User: The target is a DUF3368 domain-containing protein from Chloroflexota.

Target sequence: MSRRWVLNASPVIILAKINHAWLFKKLADEVIMPQAVAEEINVGPPHDNAVSLLKKGYFQIIDEFNILPEIIAWDLGKGETAVLSYVYANPKWTAILDDGLARKCAKSFLLSVKGTLGIVLLAKKHGIIPSASDVLHGLKQVDYRIDDKVIEKALWKTVGEAWKS

Starting nanobody, numbered sequentially like the target: QVQLVESGGGLVQVGGSLRLSCVVSGSIFDLGPVGWYRQAPGKRREMVADIYGEDFIFYAGSVKGRFTISRDNAKKTSYLQMNNVKPEDTGVYYCRLEEIKAYWGQGTQVTVSS

Folding the sequences together gives this model.
């Protein structure tokens, strides 16, 4: 089965900070980014790793789709609204996003969603990285905020790794 | 420990060719960014070429069309093919691997003689 991912800003920014945004293209067969998400990333500092990748043309940008009133009603950010509107209209795609309210919105419409933690775990499961816990420690050093107990449970149950906070 | 070892440097005449190699050793296997940088005496280290992910390649304007970066992930080796070299290509060439942090080799000297 081919994987098709629509990227929100947060997973791109945080994985790029530790030079792991290449995981998107390694793990998925098709990777796209809404124009609204690209605009949100470009607000960041010029030397930000995600901004640099955008400037180099690393991501495929899309802007030809409808923003849906059903999604707008959730009062999310512009990027999150674009990502979820696309996946709502294209259910074979997975929304790549971390925001709690955006994930709730996705679940309420039975949309496929995966966050940064899930991407790191998937990478370890497929042998693409040697340690999920090392990557997650790197993410926490660059302000990835997630409960250590959530990480500990997910690491153990998914890939059998211990978490040392 | 991740270690990077460059080789293939030396003296080359203007217009000539050299091929640099960078072998990565250690327990970490990574398909992340790998690149080549160079430093002339008294200057900052500058990017020459990099590969981000599997096939996204970017070159510095000063070497585009003359240098080619490649890698063989099975051999954990990156290559820089330097063609039509110029005196301004003289410097120490470093390979770089980026994971959570950057790893650098010790460098290999390239000297372009006129």
């Amino acid at each position: 089965m081919s994987r098709r991912w629509v990227l929100n800003a947060s997973p791109v920014i945080i994985l790029a900070k530790i030079n792991h945004a290449w995981l998107f293209k390694k793990l998925a067969d098709e990777v796209i980014m809404p124009q609204a998400v690209a605009e949100e990333i470009n607000v960041g500092p010029p030397h930000d790793n995600a901004v640099s990748l955008l400037k180099k043309g690393y991501f495929q940008i899309i802007d030809e789709f409808n923003i849906l009133p059903e999604i707008i009603a959730w009062d999310l950010g512009k990027g999150e609204t674009a990502v979820l509107s696309y996946v709502y209209a294209n259910p074979k795609w997975t929304a790549i996003l971390d925001d709690g309210l955006a994930r709730k919105c996705a679940k309420s419409f039975l949309l496929s969603v995966k966050g940064t933690l899930g991407i790191v775990l998937l990478a370890k499961k497929h042998g693409i990285i040697p340690s999920a816990s090392d990557v997650l420690h790197g993410l926490k050093q660059v302000d990835y905020r997630i409960d250590d107990k959530v990480i500990e449970k997910a690491l153990w149950k998914t890939v059998g790794e211990a978490w040392k906070s | 420990q991740v270690q990077l070892v460059e080789s293939g440097g030396g003296l080359v005449q203007v217009g000539g060719s050299l091929r640099l190699s960078c072998v990565v050793s250690g327990s970490i296997f990574d398909l992340g960014p790998v690149g080549w940088y160079r430093q002339a005496p008294g200057k900052r280290r500058e990017m020459v070429a990099d590969i981000y992910g599997e096939d996204f390649i970017f070159y510095a304007g000063s070497v585009k069309g003359r240098f080619t970066i490649s890698r063989d992930n099975a051999k954990k080796t990156s290559y820089l093919q330097m063609n039509n070299v110029k005196p301004e290509d003289t410097g120490v060439y470093y390979c770089r691997l980026e994971e959570i942090k950057a790893y650098w080799g010790q460098g290999t000297q390239v000297t372009v003689s006129s």

Model: All structures and outcomes here are computed predictions, untested by experiment.

User: The first round is E99F in CDR3, where the binder's E99 makes a backbone hydrogen bond to target N19. Is binding preserved, improved or reduced?

Model: Reduced, the prediction says, and the variant has no reliable pose. A backbone bond needs no particular side chain, so the bulky ring may instead disturb the loop that presents it. The starting design remains the incumbent, the best so far.

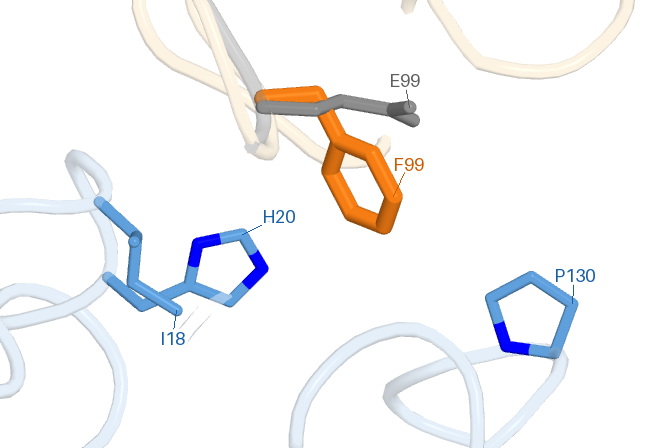
E99F is shown near target I18, H20 and P130, with the old side chain gray, the new one orange and target residues blue. In every panel, a dashed line is a polar contact in that particular model; the description keeps to bonds found in a majority of the models.

User: In CDR2, Y52 hydrogen-bonds to the backbone of target A21 and rests against the target's A21, W22, L53 and Y58. Does Y52L outperform the incumbent?

Model: No, it is predicted to underperform badly, with no trustworthy pose. Leucine has neither the hydroxyl nor the broad ring, so it probably gives up both the bond and much of the packing.

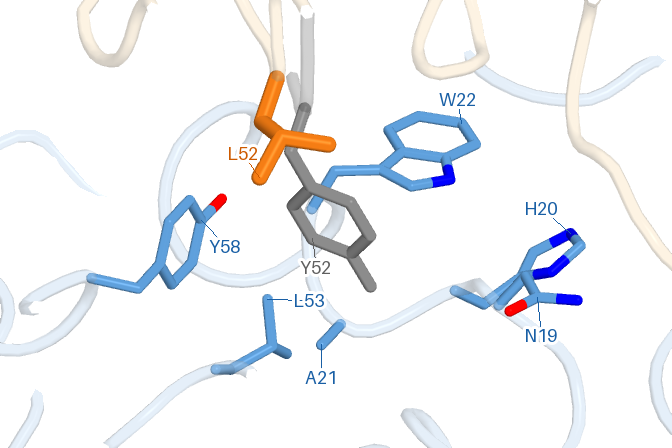
Y52L is shown among target A21, W22, L53 and Y58.

User: Suppose we pair Y52G, at that same site, with F29Y in CDR1, where F29 has no lasting target contact. Should we expect improvement?

Model: No, expect a steep decline, with no dependable placement. Removing the tyrosine side chain could suffice, given the leucine result, but F29Y may contribute.

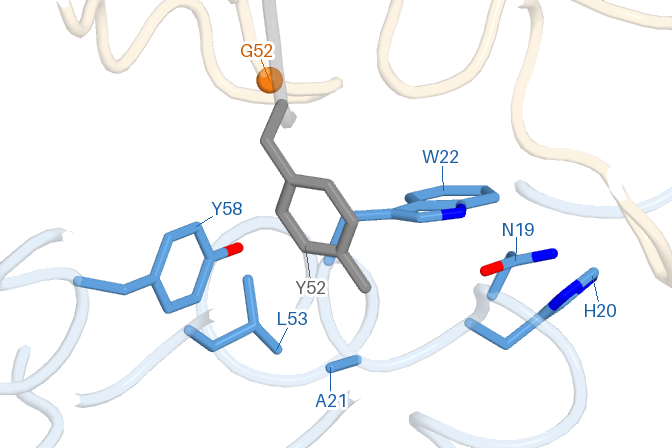
Y52G is shown among target A21, W22, L53 and Y58.

User: Next come F29P and F58L. The binder's F58, in CDR2, lies against target K56. Would this variant bind less well than the incumbent?

Model: Yes, far less well in the model, which cannot place it with confidence. Proline may distort CDR1, and leucine may cover the lysine's hydrocarbon stem poorly. This round cannot separate the two.

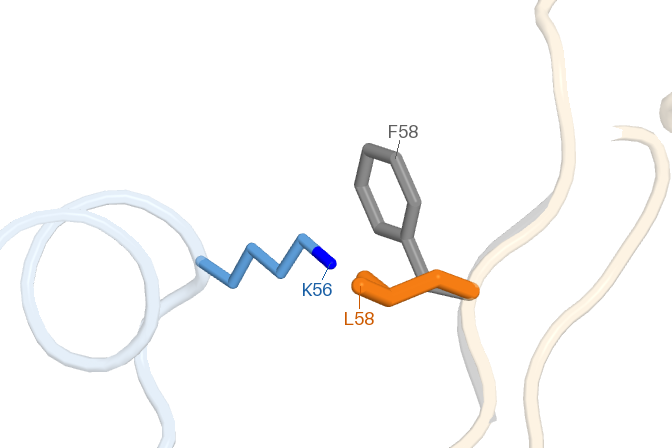
F58L is shown beside target K56, with the variant laid onto the earlier design's pose.

User: I28 in CDR1 grazes target P130, and E98 in CDR3 leans on target N19. Do I28T and E98D together reduce binding?

Model: No, they greatly increase predicted binding, and this variant becomes the incumbent. T28 has no persistent target contact, while D98 still meets N19. These contacts do not explain the gain, and neither mutation can be credited alone.

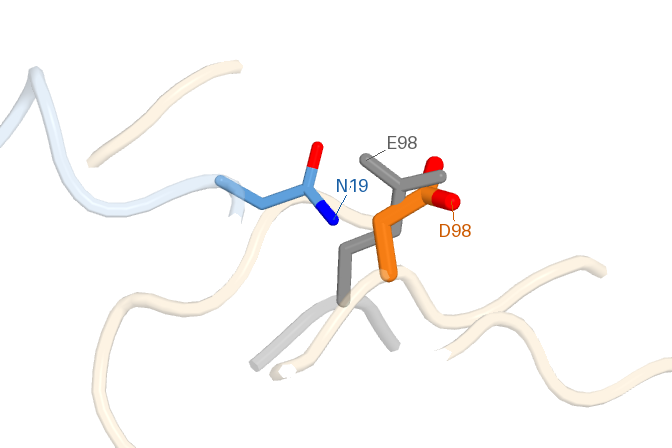
E98D is shown next to target N19.

User: L31 in CDR1 sits against target W22. Say what L31D does to the interaction.

Model: It loosens the predicted interaction sharply, leaving no credible pose. A short, charged side chain is probably a poor partner for the tryptophan's nonpolar face.

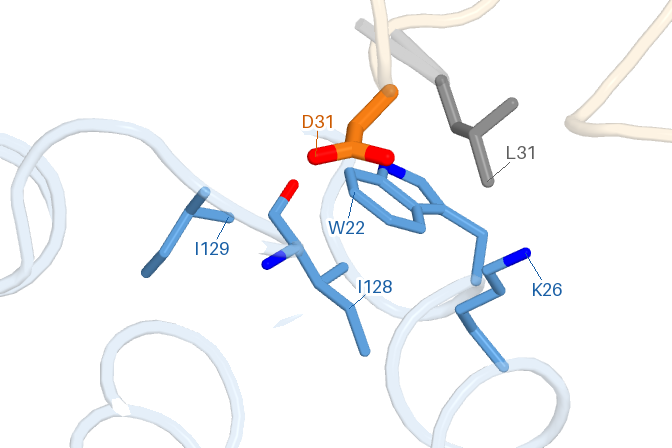
L31D is shown near target W22, K26 and I128, with the variant laid onto the earlier design's pose.

User: Take L31F instead, with E54D in CDR2, where E54 forms a salt bridge with target K26. Is binding preserved, improved or reduced?

Model: Improved, by prediction, so both mutations join the incumbent. F31 keeps the contact with W22 and also reaches target K26 and I128, while D54 retains the salt bridge. The ring's wider coverage is a plausible cause, though the shorter acid may help too.

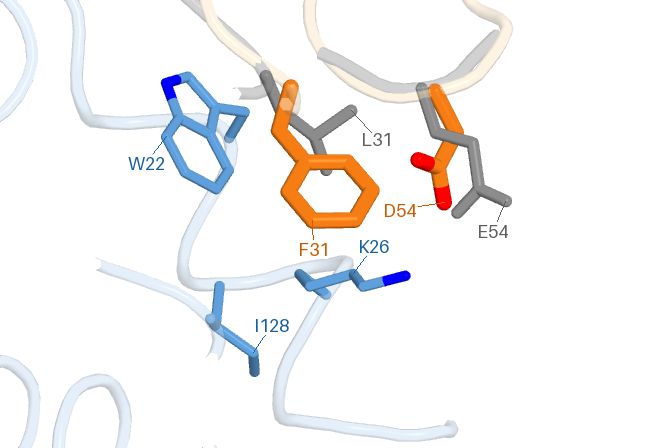
L31F and E54D are shown with target W22, K26 and I128.

User: The binder's F58 contacts target K56, and I100 in CDR3 now nestles against target I18, D134 and V135. Does F58W with I100E outperform the incumbent?

Model: No, it falls far behind in the prediction, and its pose is uncertain. Glutamate would put a negative charge beside D134 and two nonpolar residues, and tryptophan may be too large for its site. Either could be responsible.

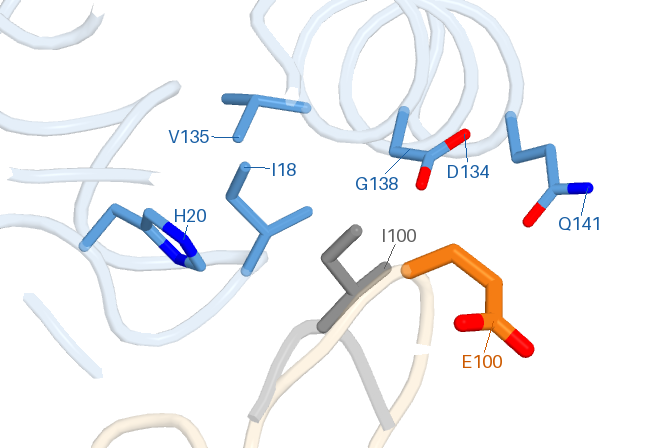
I100E is shown near target I18, D134 and V135.

User: F31 touches target W22, K26 and I128, and E99 has its backbone bond to target N19. If we introduce F31Y and E99D, should the binder improve?

Model: No, expect no meaningful change, so the incumbent stays. Y31 keeps the same packing and adds a hydrogen bond to K26, and D99 preserves the backbone bond. An exposed hydrogen bond may gain little over bonding to water, although the two mutations could also offset each other.

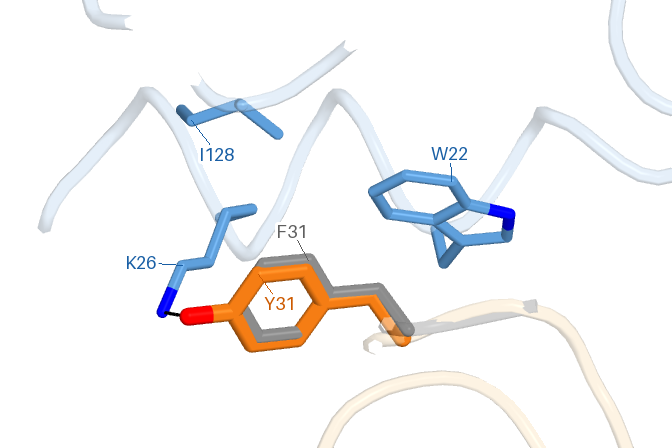
F31Y is shown with target W22, K26 and I128.

User: D54 pairs with target K26, and the binder's F58 lies along target K56. Would D54F with F58I bind less well?

Model: Yes, it is predicted to bind much less well. F54 rests on target K25 and K26 but cannot form a salt bridge. I58 still touches K56, yet the binder's D50 loses its salt bridge to that lysine, while T28 picks up target P130. Losing both charge pairs likely outweighs the new packing.

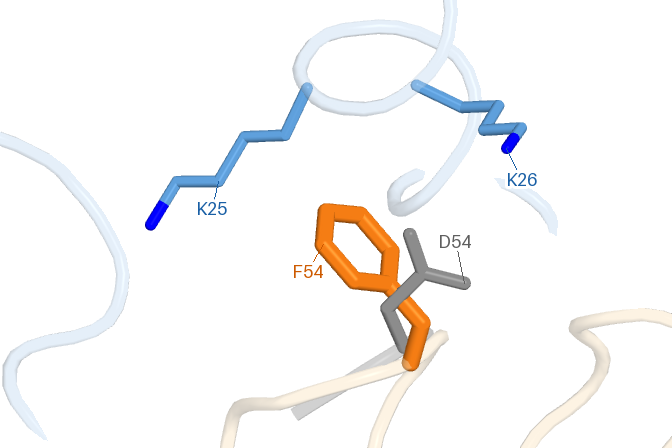
D54F is shown beside target K25 and K26.

User: G53 in CDR2 only brushes target W22, and D98 contacts target N19. Does G53T with D98E reduce binding?

Model: Yes, computed binding drops heavily. T53 presses on W22 and E98 still meets N19, but the neighbours rearrange. F31 loses target W22 and K26, Y52 trades its bond to target A21 for one to K56, and D54 gains packing and a salt bridge with target K25. Threonine may crowd a spot suited to glycine, though D98E also undoes half of an earlier favorable pair.

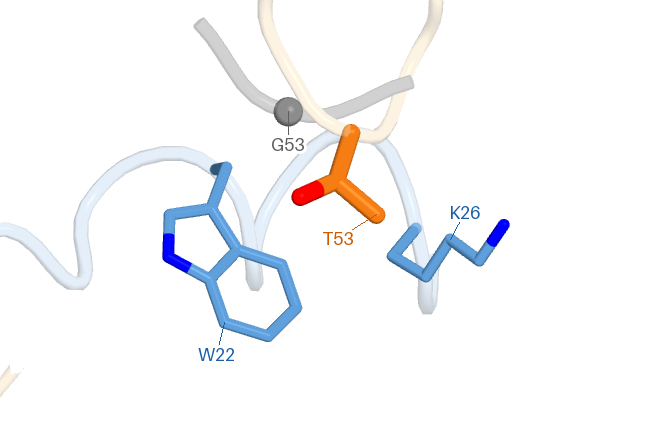
G53T is shown near target W22 and K26.

User: G32 in CDR1 also just skims target W22. Say what G32N does to the interaction.

Model: It tightens the modelled interaction, and N32 is carried into the incumbent. The asparagine still hardly meets W22, so contacts do not account for the gain. It might steady the loop by replacing a flexible glycine.

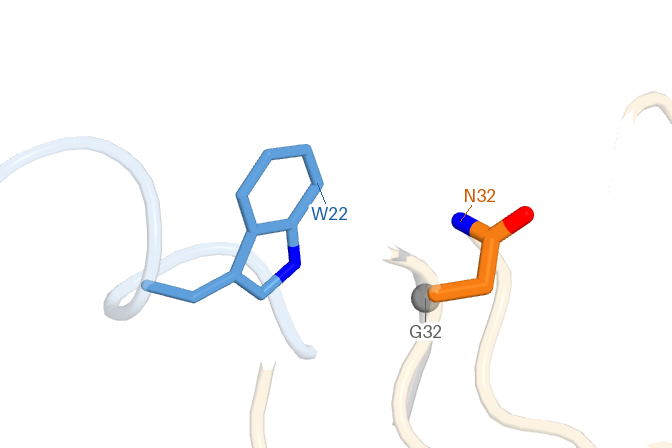
G32N is shown beside target W22.

User: What about F58L alone, where the binder's ring lies against target K56? Is binding preserved, improved or reduced?

Model: Reduced, according to the model. L58 still reaches K56, but a flat aromatic face probably suits the lysine's stem and charge better. The drop is smaller than with F29P alongside, hinting that proline added harm, although the incumbent has since changed.

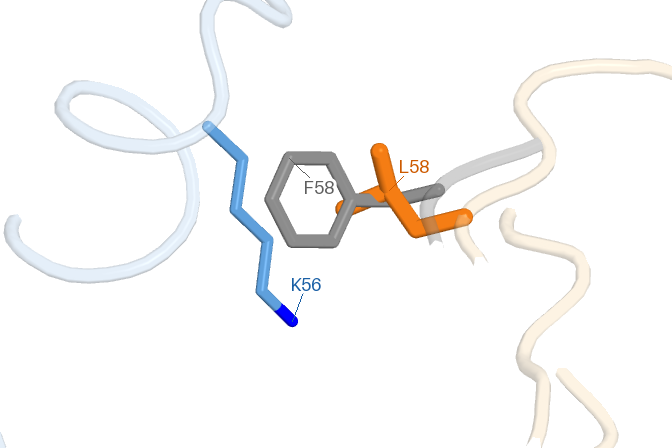
F58L is shown against target K56.

User: P33 in CDR1 sits on target W22, and I100 on target I18, D134 and V135. Does P33D with I100L outperform the incumbent?

Model: No, it is predicted to do far worse, with no convincing pose. Aspartate removes proline's rigidity and brings charge to W22, which seems the harsher change, but leucine's different branching could also spoil the fit.

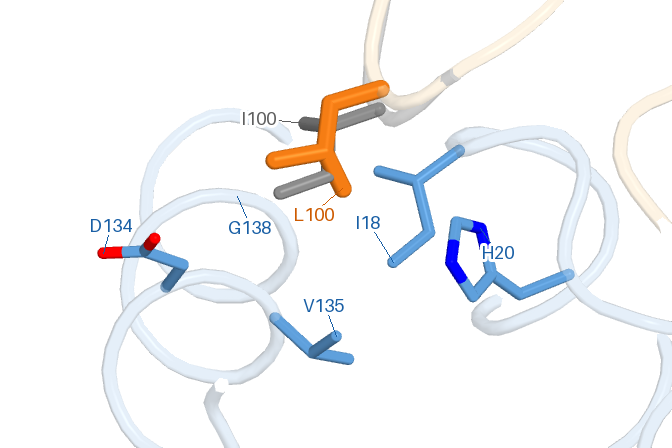
I100L is shown near target I18, D134 and V135.

User: F31 spans target W22, K26 and I128, while A102 in CDR3 scarcely contacts target N19. Should we expect improvement from F31I with A102K?

Model: No, expect a large decline and no well-defined pose. Isoleucine probably cannot cover what the ring does, and lysine adds bulk and charge near N19. Their shares are unresolved.

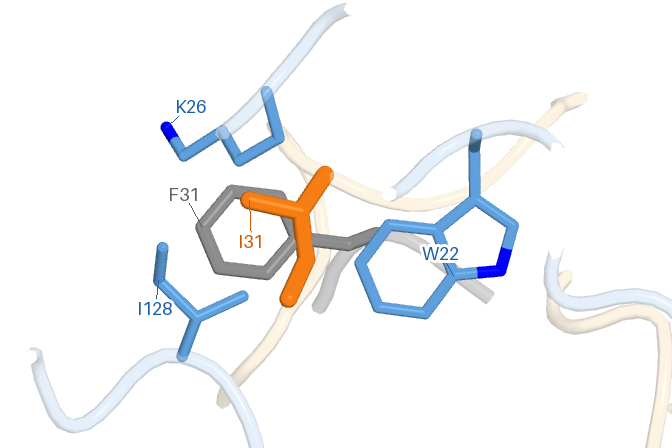
F31I is shown with target W22, K26 and I128.

User: Which design is best overall, and what does this target want from a binder?

Model: The best carries I28T, L31F, G32N, E54D and E98D. It has a confidently modelled interface and is predicted to bind far better than the start.

Final sequence: QVQLVESGGGLVQVGGSLRLSCVVSGSTFDFNPVGWYRQAPGKRREMVADIYGDDFIFYAGSVKGRFTISRDNAKKTSYLQMNNVKPEDTGVYYCRLDEIKAYWGQGTQVTVSS

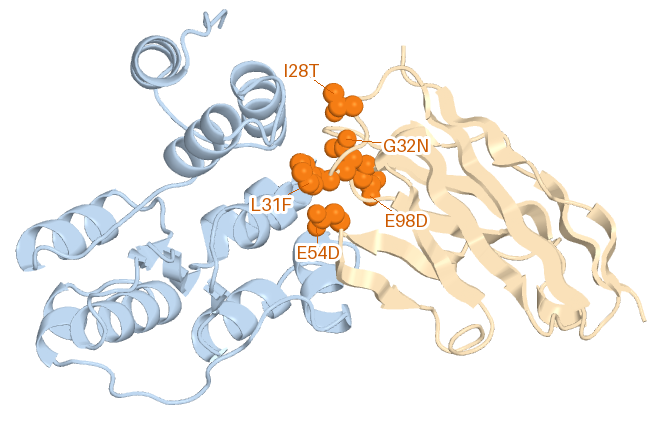
The final complex is shown with the target pale blue, the binder pale orange and side chains that differ from the start as orange spheres.

The predictions favor rings around target W22: phenylalanine or tyrosine at binder position 31, proline at 33, and tyrosine at 52, which also bonds to the target's A21 backbone. They favor acids at binder positions 50 and 54 for target K56 and K26, with the binder's F56 and F58 also lying against K56. In CDR3, the favored design sets D98 and the backbone of E99 against target N19, and I100 against target I18, D134 and V135. It also keeps T28 and N32, for reasons the contacts leave open.

Single mutations argue against aspartate at binder position 31, leucine at 52 or 58, and phenylalanine at 99. Paired mutations suggest, less firmly, that it is best to avoid charge at 33, 100 or 102, proline at 29, added bulk at 53, and loss of the acid at 54.